User: How does a small helical binder hold on to a surface where greasy leucine and phenylalanine side chains lie among charged glutamates? The target is coiled-coil domain-containing protein 30, from placental mammals, and the design is a 71-residue minibinder.

Target sequence: MKDQETIKVQYFNEILKMGQENIKVLESDLSEEREKIQHLTSAFTAIQKSLQVNSEEFQNSKSELLCLYKEIQSLPRAEGREQFLVAYNLLLRENSELEAKVSKLAQELELLKHCSVGDRTANLMTSENACEDLVSKGPLLEVEAVSPSEDRQALW

Starting binder: PSEEERYERIARRLKKLLAPVVRPRFLERTGERLSPAAVEAYLAAMSRDEFDAAVRQPNAWDRVGEQVRAQ

Predicted starting complex, target first:
């Protein structure tokens, strides 16, 4: 009777110790992932700000080109207009190409933002229910909590 | 305002718009930053004939970047 109770207490203490060790490993992994997320978020914010500034510069240039077109069309001689329209059309093409590049990067950034939010939610959902079934013969904590293969790919 | 003054004003404004095109293209291609003032000064110093010839070529603004670096 007494020896059987001592064995049960030792068994539960070993399970508890294993659980505490697993928690420490998970806390370390979480800290590393948090740091990675902070770095990626900072880089993402810097890129987003850069795209916003470049987009504003391109819109201002587009507005100035519109004003120049009107001034060129006001010139009395067709040869003078034609000469400046060559330069104008070159600038319009260059501005359009740069704007398209900025729009493509902005679209890719938005897709990555939505993908990362979904992945983060899925990761948070995978481990929370592991501890409710205490009747397991082995370590009770391993139902969902342990796997290091969880999807921890952070925001891009 | 004379017709000549109007042409010169339009040319000056076009040259100012080209500087923001030259610098980013040069940085993307070469990894080097050009001085905004140097690009603007080079474009402002172009004669009318030089400017007209430059805008007729499809790669003219890449070549402008190389000329500014060479200075």
């Amino acid at each position: 009777m007494k020896d059987q109770e001592t064995i049960k207490v030792q068994y539960f203490n070993e399970i508890l110790k294993m659980g505490q060790e697993n928690i420490k490993v998970l806390e370390s992994d979480l800290s590393e992932e948090r740091e990675k997320i902070q770095h990626l978020t900072s880089a993402f914010t810097a890129i987003q700000k850069s795209l916003q500034v470049n987009s504003e510069e391109f819109q201002n240039s587009k507005s100035e080109l519109l004003c120049l077109y009107k001034e060129i069309q006001s010139l009395p001689r067709a040869e003078g207009r034609e000469q400046f329209l060559v330069a104008y059309n070159l600038l319009l093409r260059e501005n359009s190409e740069l704007e398209a590049k900025v729009s493509k990067l902005a679209q890719e950034l938005e897709l990555l933002k939505h993908c990362s939010v979904g992945d983060r939610t899925a990761n948070l959902m995978t481990s929370e229910n592991a501890c409710e079934d205490l009747v397991s013969k082995g370590p009770l904590l391993e139902v969902e909590a342990v796997s290091p293969s969880e999807d921890r790919q952070a925001l891009w | 305002p004379s017709e000549e003054e109007r042409y010169e004003r339009i040319a000056r404004r076009l040259k100012k718009l080209l500087a923001p095109v030259v610098r980013p293209r040069f940085l993307e291609r070469t990894g080097e930053r050009l001085s905004p003032a140097a690009v603007e000064a080079y474009l402002a110093a172009m004669s009318r004939d030089e400017f007209d010839a430059a805008v007729r070529q499809p790669n003219a603004w890449d070549r402008v970047g190389e000329q500014v670096r060479a200075q």

Model: It has to cover the nonpolar groups while leaving the charges with water or a partner. Every structure and change in binding described here is computed rather than measured. Each variant is compared with the incumbent, the best design so far.

User: The binder's Ile10, in helix 1, rests against the target's Glu71, Ile72, Leu75 and Phe84. Would I10Y give a stronger or weaker predicted binder?

Model: Much weaker. No reliable bound arrangement emerges, so the new contacts are unknown. The tyrosine ring is probably too large for this space.

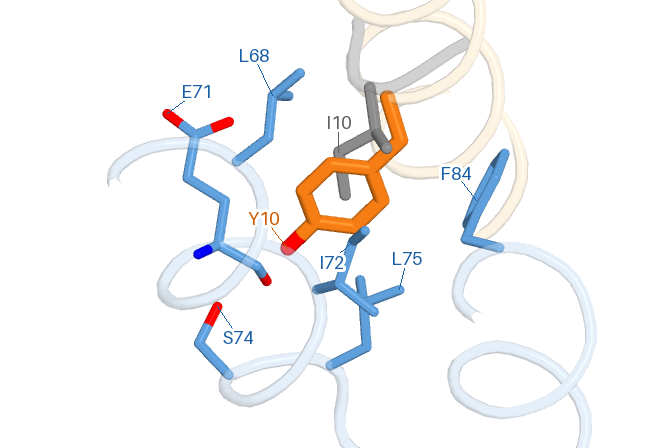
I10Y overlaid on the incumbent's pose, with the old side chain gray, the new one orange, and target residues including Ile72, Leu75 and Phe84 blue. Dashes in these pictures mark polar contacts in a single prediction; only those that persist from model to model count as bonds in the text.

User: The binder's Arg6, also in helix 1, hydrogen-bonds to the backbone of target Ser74. How does R6N affect recognition?

Model: Predicted recognition suffers. Asn6 makes no lasting contact, although binder Arg9 gains a salt bridge to target Glu71. Asparagine may be too short to keep the bond and too polar to offer packing instead.

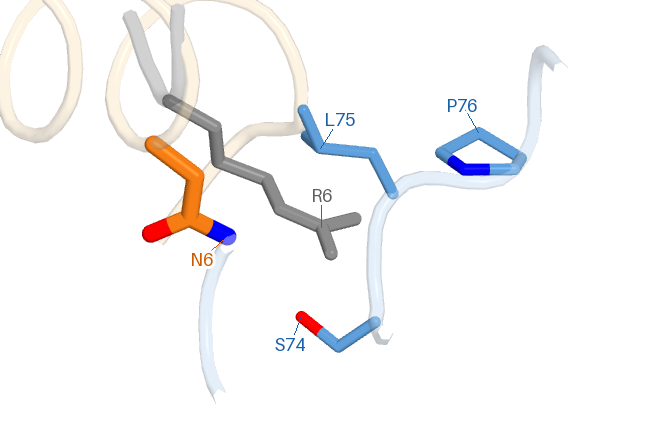
R6N beside target Ser74, Leu75 and Pro76.

User: Back at binder Ile10, next to target Ile72, Leu75 and Phe84, is I10K deleterious?

Model: Yes, severely so in the prediction, and the binder cannot be placed with confidence. Burying a charge among those nonpolar residues is likely costly, even with Glu71 nearby.

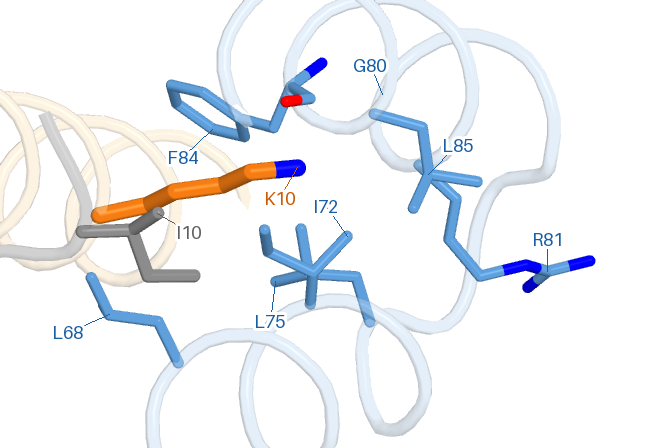
I10K overlaid on the incumbent's pose, near target Leu68, Ile72, Leu75 and Phe84.

User: Leu14, in the binder's helix 1, touches target Leu68, Phe84 and Ala87. Would you expect a stronger or weaker binder from L14Y?

Model: Weaker, as modelled. Tyr14 keeps Leu68 and Ala87, reaches Leu91 and hydrogen-bonds to the Ala87 backbone, but both it and binder Ala11 lose Phe84. The new bond apparently does not repay the lost packing.

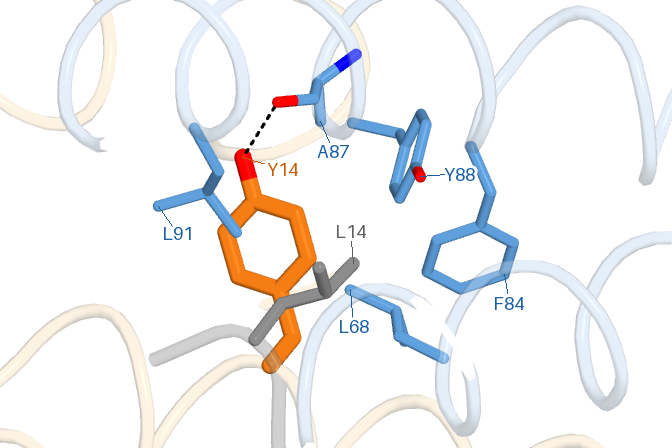
L14Y among target Leu68, Phe84, Ala87 and Leu91.

User: Arg56, in the binder's helix 3, only grazes target Gln83 and Val86. What does R56F do to recognition?

Model: Recognition is predicted to suffer, and the binder's placement becomes uncertain. Such slight original contacts do not explain the loss.

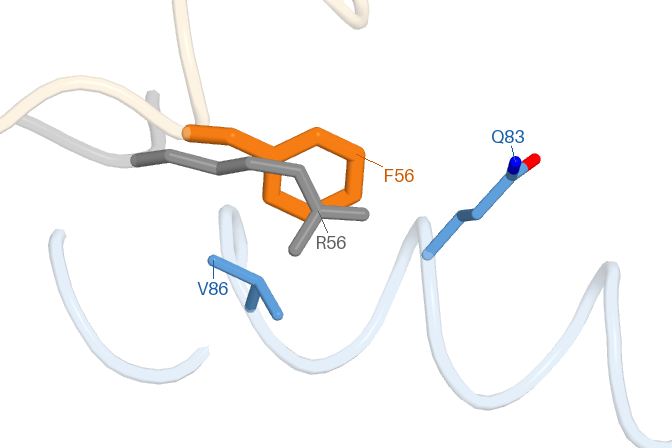
R56F beside target Gln83 and Val86.

User: Is I10V deleterious, trimming the binder side chain that meets target Glu71, Ile72, Leu75 and Phe84?

Model: No, it is predicted to be advantageous, and this variant becomes the incumbent. Val10 keeps those partners, while binder Tyr7 gains packing against target Pro76 and Arg77 and a hydrogen bond to the Arg77 backbone. The smaller side chain may let helix 1 settle closer.

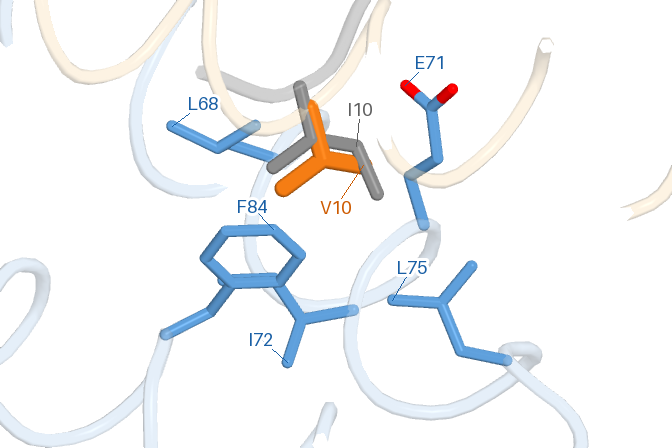
I10V among target Glu71, Ile72, Leu75 and Phe84.

User: With binder Val10 now in that pocket, would V10L strengthen or weaken predicted binding?

Model: It greatly weakens predicted binding. Leu10 touches the same residues, but binder Tyr7 loses its hold on target Pro76 and Arg77. Since leucine and isoleucine are the same size, shape may matter too: valine and isoleucine branch next to the backbone, whereas leucine carries its bulk farther out.

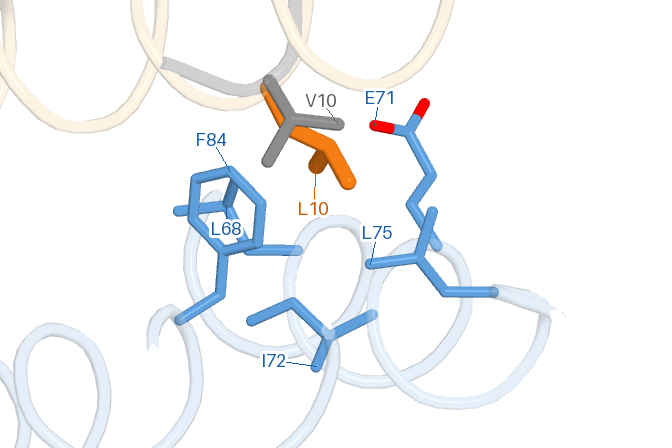
V10L with the incumbent overlaid on the new pose, near target Glu71, Ile72, Leu75 and Phe84.

User: Trp61, in the binder's helix 4, lies against target Leu90. Could you help me understand the effect of W61V on recognition?

Model: Predicted recognition improves, making I10V+W61V the incumbent. Val61 touches target Leu90 and Glu94, binder Val55 gains Leu90, and binder Arg6 gains target Leu75. Removing the bulky ring plausibly allows a closer fit.

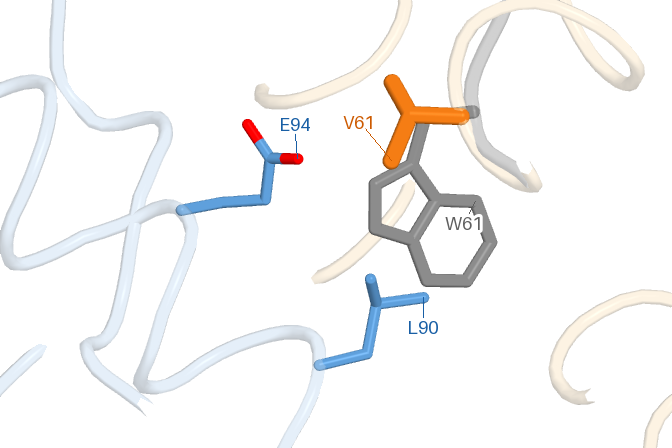
W61V with the previous binder overlaid on the new pose, beside target Leu90 and Glu94.

User: Is V61L deleterious, given binder Val61's contacts with target Leu90 and Glu94?

Model: No, it is predicted to be neutral, and valine stays. Leu61 keeps only Glu94, while binder Arg6 and Leu17 lose target Leu75 and Leu65, respectively. The position seems to accept either aliphatic side chain.

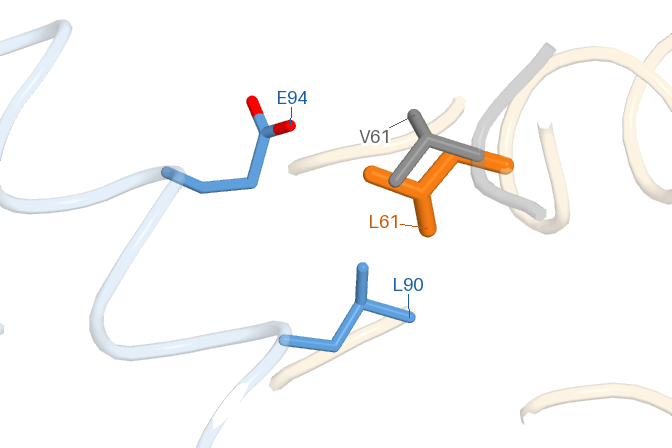
V61L beside target Leu90 and Glu94.

User: In this incumbent, binder Arg56 forms a salt bridge with target Glu82 and leans on Val86. Would R56K make a stronger or weaker predicted binder?

Model: Neither; it is comparable, so arginine remains. Lys56 keeps Val86 without the salt bridge, suggesting that the bridge contributes little.

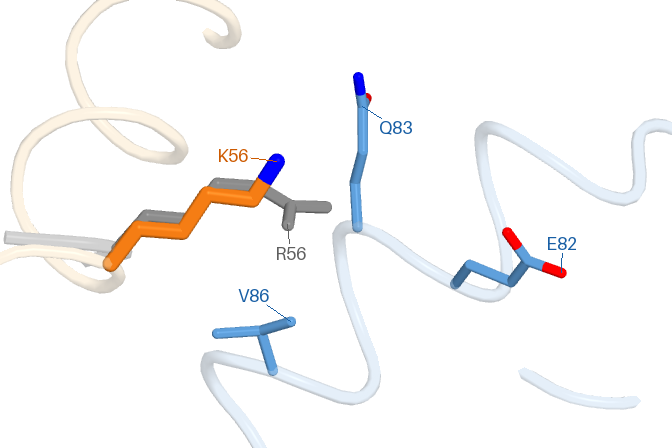
R56K near target Glu82, Gln83 and Val86.

User: How does recognition respond to R56E, which reverses the binder's charge beside target Glu82 and Val86?

Model: Computed recognition looks essentially the same, and the swap is not kept. Glu56 only brushes Val86, and binder Arg6 and Arg48 lose target Leu75 and Phe84, respectively. Charge seems unimportant at position 56.

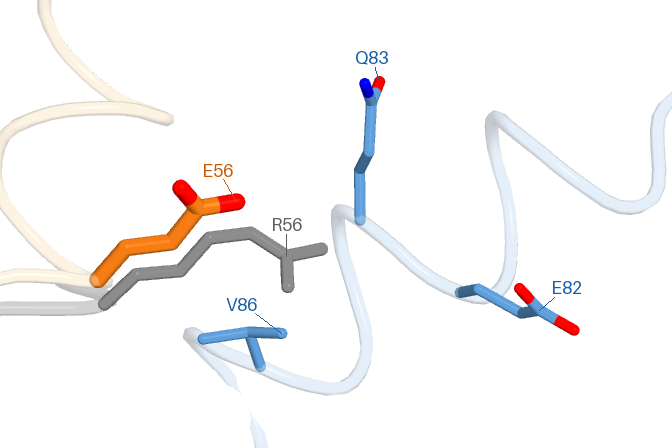
R56E near target Glu82, Gln83 and Val86.

User: Leu27, late in the binder's helix 1, has no consistent target partner. Is L27F deleterious?

Model: No, the prediction is neutral, and leucine stays. Phe27 reaches target Pro139, but this contact may be too peripheral to matter.

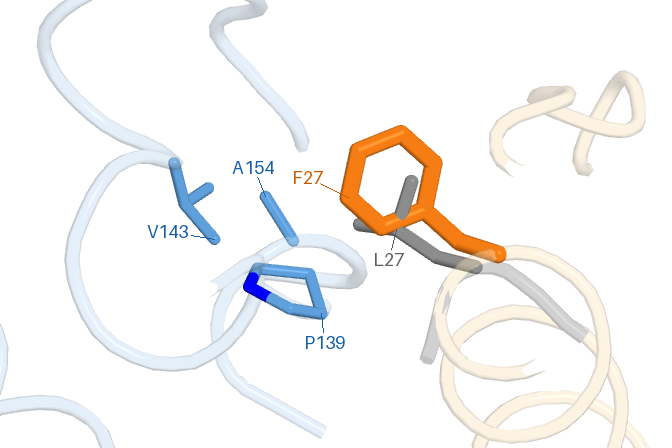
L27F near target Pro139, Val143 and Ala154.

User: Arg13, in the binder's helix 1, forms salt bridges with target Glu64 and Glu71 and touches Leu68. Would you expect stronger or weaker binding with R13E?

Model: Neither; predicted binding is comparable, and the incumbent stands. Glu13 keeps Leu68 but loses the bridges and sits near the like-charged Glu64. The contacts do not explain this tolerance, though water-exposed salt bridges often yield little net energy.

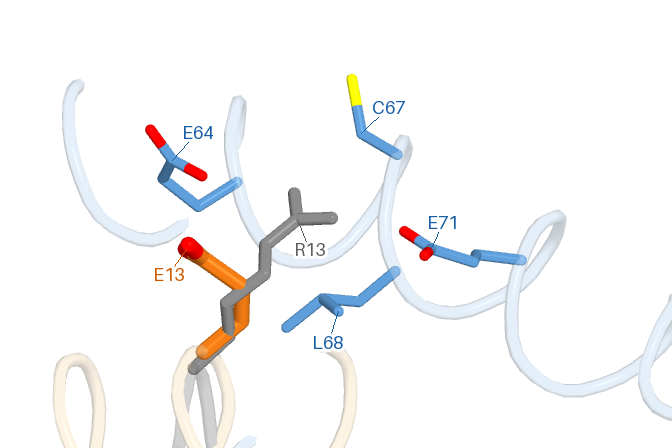
R13E beside target Glu64, Leu68 and Glu71.

User: What happens to recognition with R56P, at the binder arginine that meets target Glu82 and Val86?

Model: Predicted recognition suffers badly, with no dependable bound structure. Proline lacks the backbone hydrogen that a helix needs for bonding, so it probably distorts helix 3.

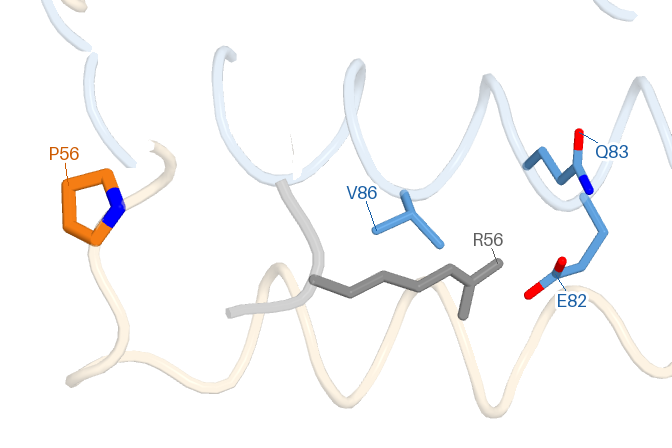
R56P overlaid on the incumbent's pose, near target Glu82, Gln83 and Val86.

User: Binder Arg6 now hydrogen-bonds to the backbone and side chain of target Ser74 and touches Leu75. Is R6L deleterious?

Model: No, it is modelled as neutral, and arginine is retained. Leu6 only skims Leu75, while binder Val10 picks up packing there. That may offset the lost hydrogen bonds in a way asparagine does not, although R6N sits on a different incumbent.

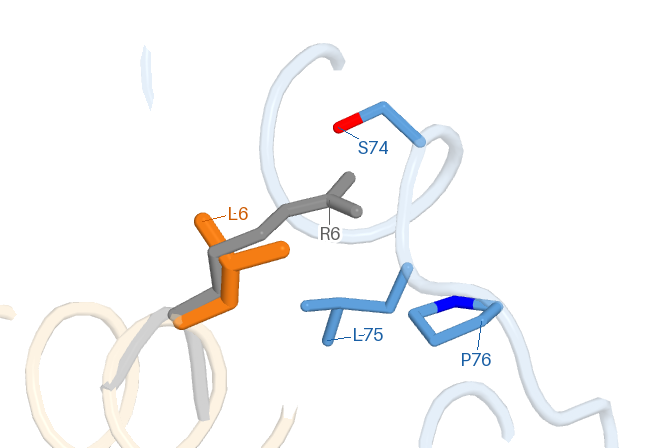
R6L beside target Ser74, Leu75 and Pro76.

User: Arg9, in the binder's helix 1, scarcely reaches target Glu71. Would R9N give a stronger or weaker predicted binder?

Model: Stronger by prediction, so the swap joins the incumbent. Asn9 has no regular target contact, but Glu71 now pairs with binder Arg6 instead of Arg13. Binder Val21 and Pro24 gain target Leu98, while binder Leu14 loses target Tyr88. The benefit looks indirect, perhaps from thinning a crowd of arginines.

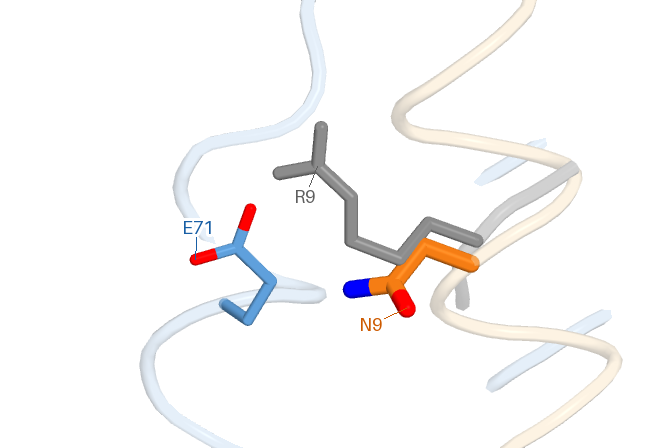
R9N near target Glu71.

User: Val21, in the binder's helix 1, sits against target Glu94 and Leu98. What is the effect of V21A on recognition?

Model: Predicted recognition is essentially unchanged, and valine stays. Ala21 keeps only Glu94, and binder Pro24 and Leu27 lose target Leu98 and Pro139, respectively. Those contacts appear dispensable.

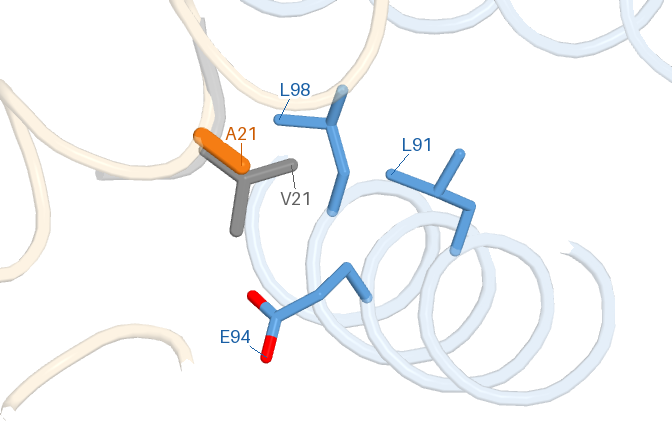
V21A near target Leu91, Glu94 and Leu98.

User: Binder Arg56 now just rests on target Val86. Is R56L deleterious?

Model: No, it is predicted to be neutral and is not carried forward. Leu56 keeps Val86, and binder Pro20 gains target Glu57. Leucine presumably stands in for the nonpolar stem of arginine.

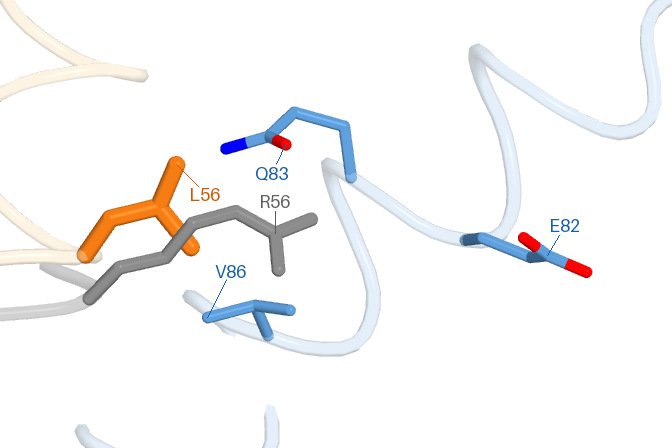
R56L near target Glu82, Gln83 and Val86.

User: Which design comes out best overall?

Model: The variant carrying R9N+I10V+W61V, which is predicted to bind far better than the starting design.

Its sequence: PSEEERYENVARRLKKLLAPVVRPRFLERTGERLSPAAVEAYLAAMSRDEFDAAVRQPNAVDRVGEQVRAQ

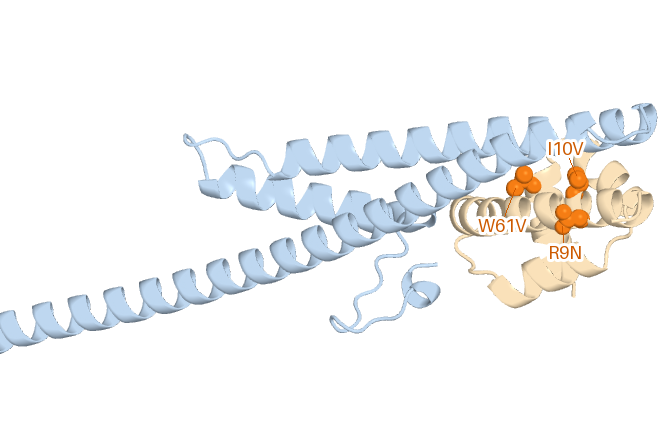
The whole final complex, with the target pale blue, the binder pale orange and the side chains changed by R9N+I10V+W61V as orange spheres.

User: What does this target want from a binder?

Model: The predictions favor a closely fitted nonpolar stripe on helix 1. Binder Val10, Ala11, Leu14, Leu17 and Leu18 cover target Leu65, Leu68, Ile72, Phe84 and Leu91, while binder Tyr7 holds the target loop at Pro76 and Arg77. Position 10 is the most demanding of those varied: valine beats isoleucine, and leucine, tyrosine and lysine fare very poorly. Position 14 prefers leucine to tyrosine.

Alongside that stripe, binder Phe51 and Val55 cover target Ala87, and position 61 does better with a modest aliphatic side chain than with tryptophan. Position 9 favors neutral asparagine over arginine, while position 6 accepts arginine or leucine but fares worse with asparagine.

The salt bridges from binder positions 13 and 56 seem optional, as does extra packing from positions 21 and 27. Position 56 tolerates either charge or leucine, but the predictions advise against phenylalanine there, and especially proline.